# Nanobody edits against a bacterial STAS domain-containing protein

Target, a bacterial STAS domain-containing protein: MPIEYRKNLAVLTDNVTVEEAEGLLGWVQERPEARVDLAGCQHLHTAVLQVLMAADLRVTAWPADAELTAWLRTVLRDRQAA

Starting binder, a 124-residue nanobody: EVQLVESGGGVVQPGGSLRLSCAASGFTVSSYNMYWYRQAAGIERELIAAIFIQGFATYVDSVKGRFTISRDNSENTMYLQMNSLRAEDTGLYYCARDKNSDGMFRPSPEYLSWGQGTLVTVSS

Computed backbone of the complex, before any changes:
């Protein structure tokens, strides 16, 4: 299960493929306080990345892969969760 | 056979502009995520801009607002328009493509096919 949805948190794990993008978009559009946990994310489809960029989400945890994290920190404007 | 050939590099004054080209053969530029990287002396190669198969683009903060990535399917070429150039933009500029067409974002060098690079020098 590549995305687990909690009340205001989406947890992305393993390979998050294109099939997840539309559901994630719909989920975030209903939740102005939405946050995302990327700790278990290994790779993601660029459609999913596009949703994350458009939604202005807070990132609560970053991937283990340093290169993926460095790029994602650059393109996602991170506001640390309190 | 996949080939990426960069061109358009050169010497330019601070505040100047250059347009880099990445001519592709063996594939269609719109079918792959494609990237511009740069490498300054003594620094690791860094990703600076990407254009994705969906058509949207992303940039690192240091070039955002100054650089624009684009592609032209009729010429099968990707471009990097570089405006308001600064001394710190000096370096070797590479274009790159994902090794596969599955649309997954994999920024590690082992997942990419590379061009040979074109040199940009910004000096007074």
């Amino acid at each position: 299960m590549p995305i687990e949805y909690r009340k205001n948190l989406a947890v992305l794990t393993d390979n998050v493929t294109v099939e997840e993008a539309e559901g994630l978009l719909g989920w975030v559009q209903e939740r102005p306080e939405a946050r995302v946990d990327l700790a278990g994310c290994q790779h993601l489809h660029t459609a999913v990345l596009q949703v994350l960029m458009a939604a202005d989400l807070r990132v609560t945890a970053w991937p283990a892969d340093a290169e993926l994290t460095a790029w994602l920190r650059t393109v996602l404007r991170d506001r640390q969760a309190a | 056979e996949v080939q990426l050939v960069e061109s358009g590099g050169g010497v330019v004054q601070p505040g100047g502009s250059l347009r880099l080209s990445c001519a592709a053969s063996g594939f269609t530029v719109s079918s792959y995520n494609m990237y511009w990287y740069r490498q300054a002396a003594g620094i690791e190669r860094e990703l600076i801009a990407a254009i994705f198969i969906q058509g949207f683009a992303t940039y690192v903060d240091s070039v955002k607002g100054r650089f624009t990535i684009s592609r032209d399917n009729s010429e099968n070429t990707m471009y990097l328009q570089m405006n308001s150039l600064r001394a710190e933009d000096t370096g070797l500029y590479y274009c790159a493509r994902d090794k596969n067409s599955d649309g997954m974002f994999r920024p590690s060098p082992e997942y990419l096919s590379w061009g040979q690079g074109t040199l940009v020098t910004v000096s007074s």

The site comprises target loops around T17 and H43–H45, plus helical stretches at T46–M53 and E67–R77. In the binder's CDR3, G103 and F105 form backbone hydrogen bonds with target T46 and L44 respectively, while M104 lies against the loops. CDR2 and nearby framework residues cover the helices.

Every structure and binding outcome here comes from prediction, with nothing measured. Numbering is sequential along each chain, not by an antibody scheme. Each candidate applies binder edits to the incumbent, the best design so far.

## R106Y/P107F/S108T

The modelled interface deteriorates with R106Y/P107F/S108T. In the incumbent, binder R106 rests on target H43 and binder P107 on target L68. The candidate has no reliable placement. Two new aromatic rings and a lost proline may reshape CDR3, but their effects cannot be separated.

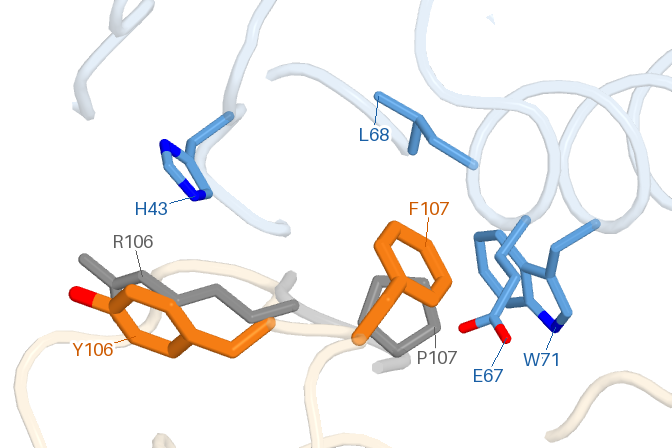
P107F and R106Y beside target H43, E67, L68 and W71, with old side chains gray, new ones orange and target residues blue. Only one of the repeated predictions is pictured each time, with dashes for its possible hydrogen bonds; the text follows the consensus of the predictions, so the two can differ.

## Q54E/S108T/P109R

Q54E/S108T/P109R leaves the modelled interface about level, and the incumbent stays. Binder E54 keeps the hydrogen bond to target T46 and adds one to Q50. Target E67, previously only grazed by the edited positions, gains packing from binder T108 and a backbone hydrogen bond from R109. The extra contacts bring no clear benefit.

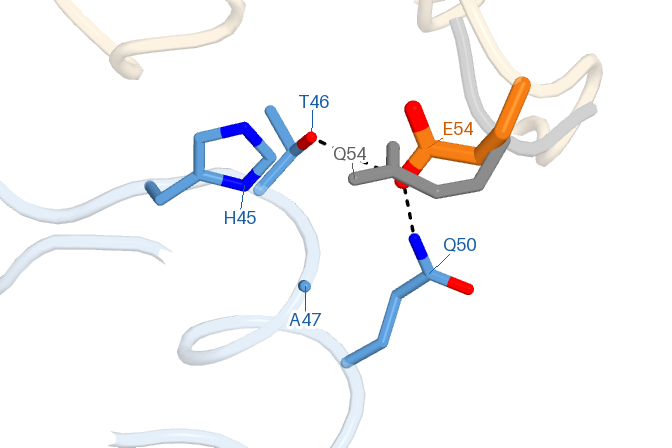
Q54E with target H45, T46, A47 and Q50.

## N33W/D102L/M104G

With N33W/D102L/M104G, the modelled interface deteriorates sharply, and no dependable pose emerges. Binder N33 and D102 are marginal contacts in the incumbent, whereas M104 packs against target T17, H43, L44 and H45. Glycine has no side chain to fill that space, a plausible cause of the loss.

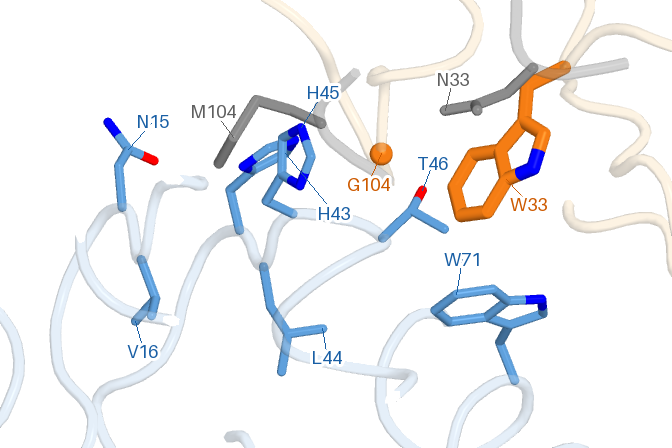
M104G and N33W near target N15, V16, H43–T46 and W71.

## N33F/F105P/S108D

N33F/F105P/S108D causes a large deterioration in the modelled interface, leaving the pose uncertain. Binder F105 normally bonds to the backbone of target L44 and sets its ring against L49, L68 and W71. Proline lacks both the aromatic ring and a backbone NH, so it may undo both roles.

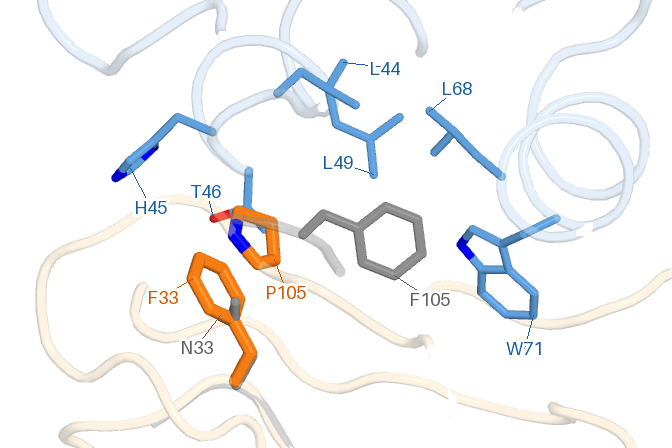
F105P and N33F laid onto the earlier design's pose, with target L44–T46, L49, L68 and W71.

## D102R/S108N

Under D102R/S108N the modelled interface deteriorates, and the binder cannot be placed with confidence. The incumbent's D102 only brushes target H45, and its S108 hardly reaches target D65 and E67. Such faint contacts do not explain the result.

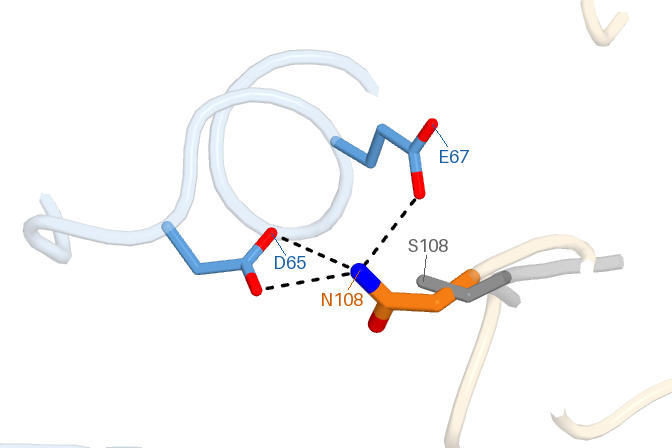
S108N beside target D65 and E67.

## F56L/F105Y/R106L

The modelled interface deteriorates greatly with F56L/F105Y/R106L. All three edits alter packing residues: binder F56 meets target Q50 and M53, binder F105 the hydrophobic patch, and binder R106 target H43. Burying a tyrosine hydroxyl in that patch could be costly, although no trustworthy pose is available to show it.

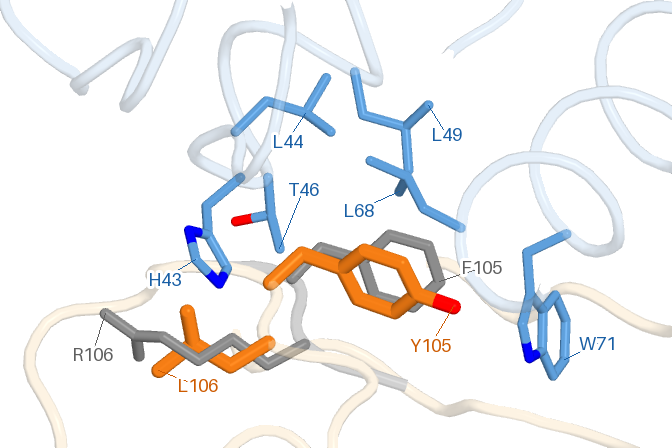
F105Y and R106L with target H43, L44, T46, L49, L68 and W71.

## Q54E/F56W/M104G

For Q54E/F56W/M104G, deterioration of the modelled interface is severe, and the new contacts are unresolved. Q54E is tolerated in an earlier combination, so suspicion falls on removing methionine from the target's loops or forcing a larger ring against target Q50 and M53.

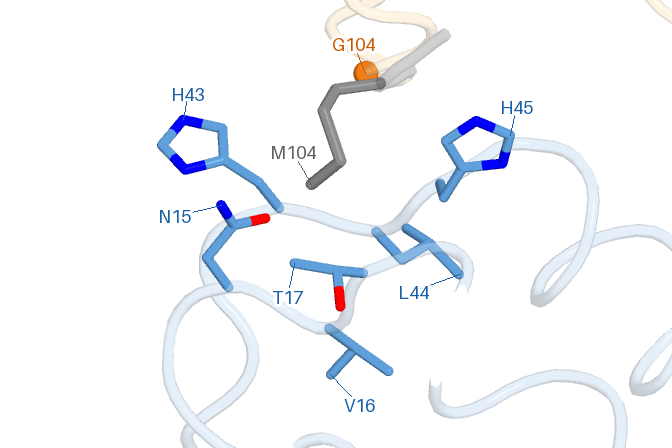
M104G beside target N15–T17 and H43–H45.

## F105Y/R106T/P109D

F105Y/R106T/P109D makes the modelled interface deteriorate, with no convincing pose. Binder position 105 again gains a polar group where it faces hydrophobic residues. Binder R106, which leans on target H43, is shortened, and P109D may bring a repelling charge near target E67. Any of these could contribute.

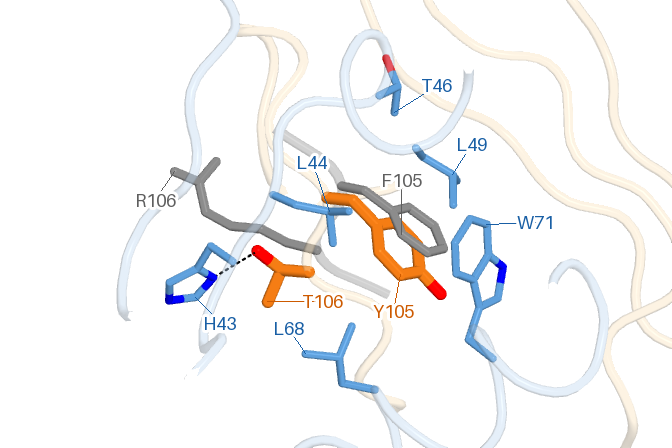
F105Y and R106T near target H43, L44, T46, L49, L68 and W71.

## I53L/Y59E

The modelled interface is essentially unchanged by I53L/Y59E, and neither edit is kept. Binder position 53 gives up a faint contact with target T46, as position 59 does with target T74 and V75. The hydrogen bond from binder Q54 to target T46 also disappears, suggesting that it is dispensable.

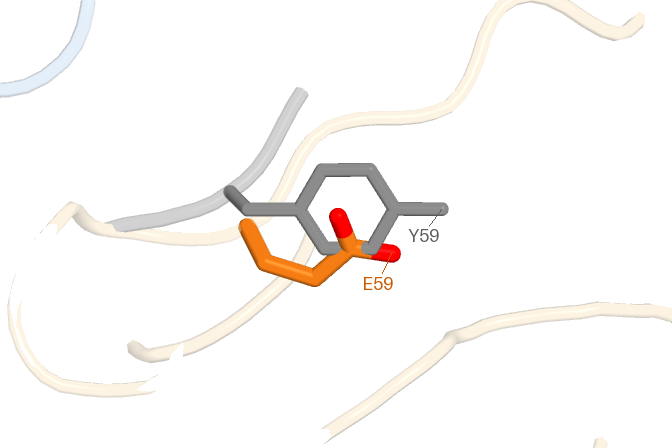
Y59E, with no target residue close enough to draw.

## N33L/Q54E/N100R

With N33L/Q54E/N100R, the modelled interface improves, and this candidate becomes the incumbent. Binder L33 packs against target T46, which asparagine scarcely reaches, and binder E54 hydrogen-bonds to target Q50 instead of T46. Binder R100 makes no lasting contact. Elsewhere, binder F52 gains packing with target Q50, while binder T58 loses target M53.

Leucine plausibly suits the threonine's methyl group, but no edit is tested alone.

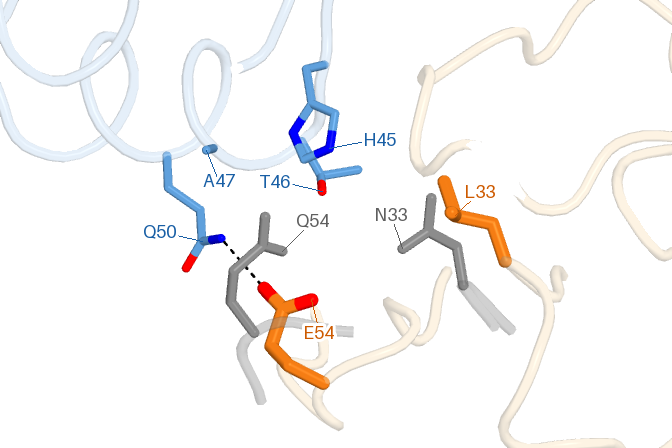
Q54E and N33L with target H45, T46, A47 and Q50.

## F52S/Y59W/S108Y

F52S/Y59W/S108Y brings a steep deterioration of the modelled interface. In the new incumbent, binder F52 covers target T46 and Q50, and binder S108 hydrogen-bonds to target D65 while touching E67. The candidate's placement is unreliable; it may leave a gap at binder position 52 and crowd position 108.

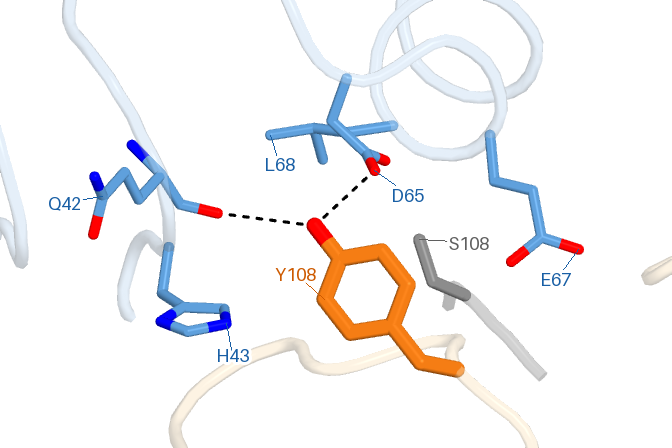
S108Y beside target Q42, H43, D65, E67 and L68.

## Y59D/D102N

The modelled interface deteriorates heavily with Y59D/D102N, and no firm pose remains. Binder Y59 only skims target W71 and V75, as binder D102 does target H45, so direct contacts offer little explanation. Binder D102 might help shape CDR3, but that is conjecture.

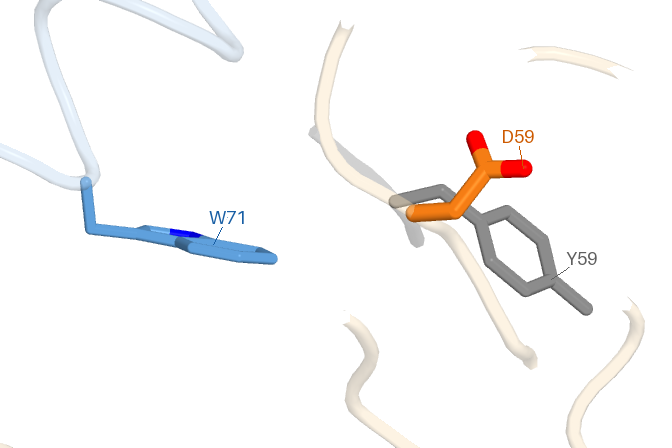
Y59D laid onto the earlier design's pose, near target W71.

## F52W/P107E/Y111R

Given F52W/P107E/Y111R, the modelled interface deteriorates drastically. The replaced residues pack against target T46 and Q50, L68, and H43, respectively, and their successors cannot be located reliably. Enlarging one ring and exchanging the others for flexible, charged side chains probably spoils the fit.

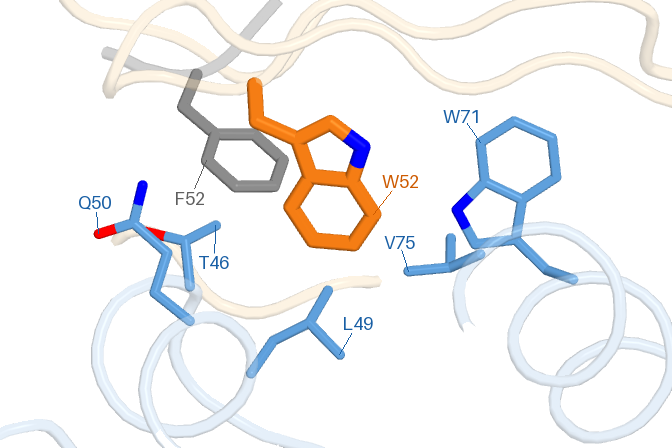
F52W with target T46, L49, Q50, W71 and V75.

## T58Y/M104Q/S108D

T58Y/M104Q/S108D produces a major deterioration in the modelled interface, with the pose in doubt. Glutamine is near methionine in size but may be too polar to replace its packing against target N15, T17 and H43–H45. Binder Y58 could also crowd target W71, and binder D108 could repel target D65 and E67.

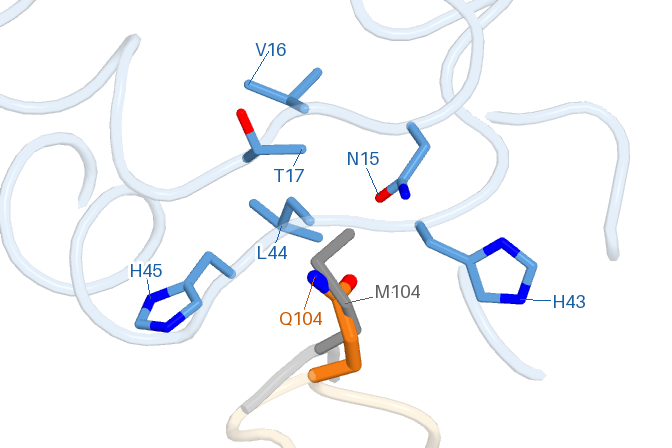
M104Q beside target N15–T17 and H43–H45.

## T58I/K99R/S108T

The modelled interface improves with T58I/K99R/S108T, and all three edits carry forward. Binder I58 keeps threonine's contact with target W71 and also reaches M53 and V75, a nonpolar surface that likely suits isoleucine. Binder T108 retains the hydrogen bond to target D65 and packs there instead of on E67. Binder R99 has no consistent contact. Individual contributions remain unknown.

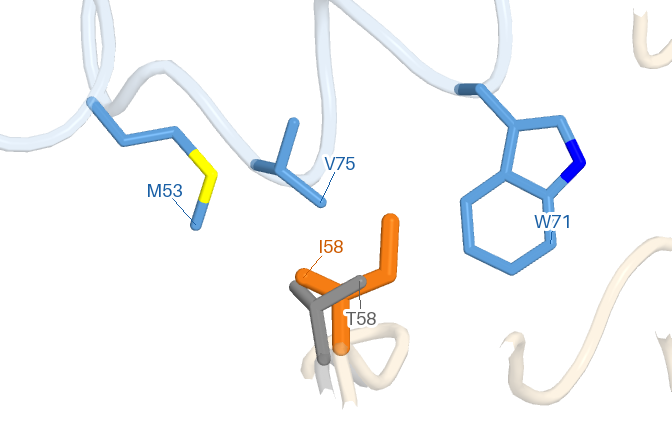
T58I with target M53, W71 and V75.

## F56Y/T108S

F56Y/T108S improves the modelled interface, giving a new incumbent. Binder Y56 spans target Q50 and M53, where the preceding F56 meets only Q50. Restoring binder S108 keeps the hydrogen bond to target D65 without the packing. The wider aromatic contact may explain the gain, though the reversion could contribute too.

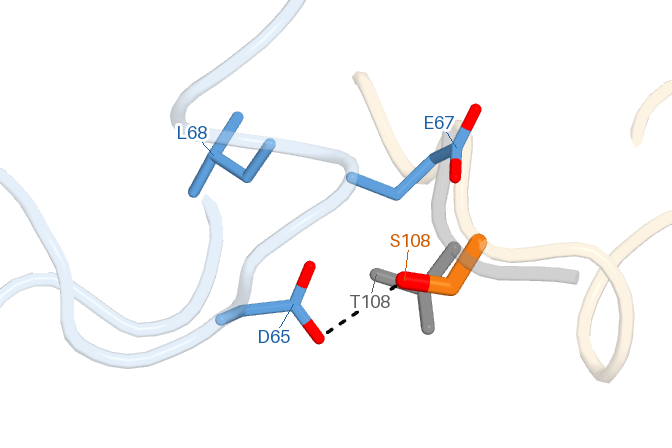
T108S near target D65, E67 and L68.

## S108W/Y111L

With S108W/Y111L, the modelled interface deteriorates, so the incumbent stands. Binder W108 still hydrogen-bonds to target D65 and packs against H43, D65, E67 and L68. However, binder positions 106 and 111 both lose target H43. Tryptophan's added surface apparently does not make up for the disrupted packing.

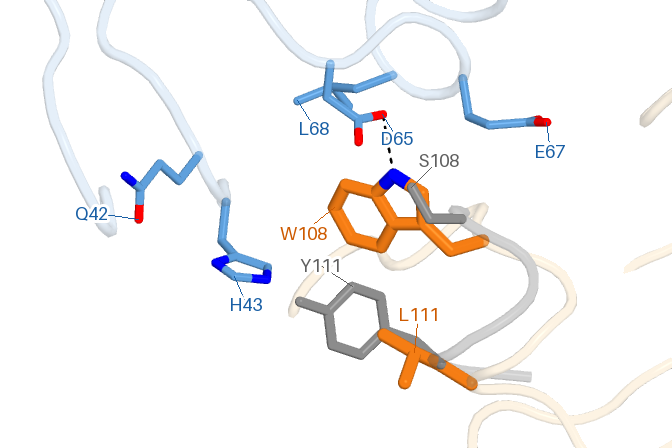
S108W and Y111L with target Q42, H43, D65, E67 and L68.

## Combined edits: N33L/Q54E/F56Y/T58I/K99R/N100R

The best design overall is the incumbent produced by F56Y/T108S. Its interface is confidently predicted and, as modelled, far better than the starting one.

Final sequence: EVQLVESGGGVVQPGGSLRLSCAASGFTVSSYLMYWYRQAAGIERELIAAIFIEGYAIYVDSVKGRFTISRDNSENTMYLQMNSLRAEDTGLYYCARDRRSDGMFRPSPEYLSWGQGTLVTVSS

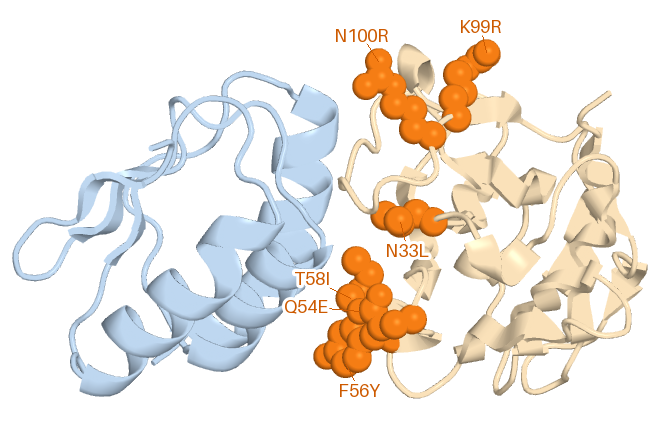
The whole final complex, with the target pale blue, the binder pale orange and side chains that differ from the start as orange spheres.

## What this target wants from a binder

The predictions favor an intact CDR3 core: binder G103 and F105 bonded to the target backbone, flexible, nonpolar M104 against the target loops, and the F105 ring on target L49, L68 and W71. Around it, they favor binder P107 on target L68, a small hydroxyl side chain at binder 108 for target D65, and binder R106 and Y111 against target H43.

Along the helices, the favored binder has aliphatic L33 on target T46 and aliphatic I58 on target M53, W71 and V75. Its aromatic F52 and Y56 pack against target Q50, to which its E54 hydrogen-bonds. Binder Y35, Y37 and L47 add contacts with target W71.

The predictions disfavor combinations that shrink binder M104 or make it polar, replace F52, F105 or P107, or put a bulky or acidic residue at position 108. Combinations that replace binder D102 also fare poorly, despite its slight contact. Because every candidate carries several edits, these preferences for individual positions remain inferences.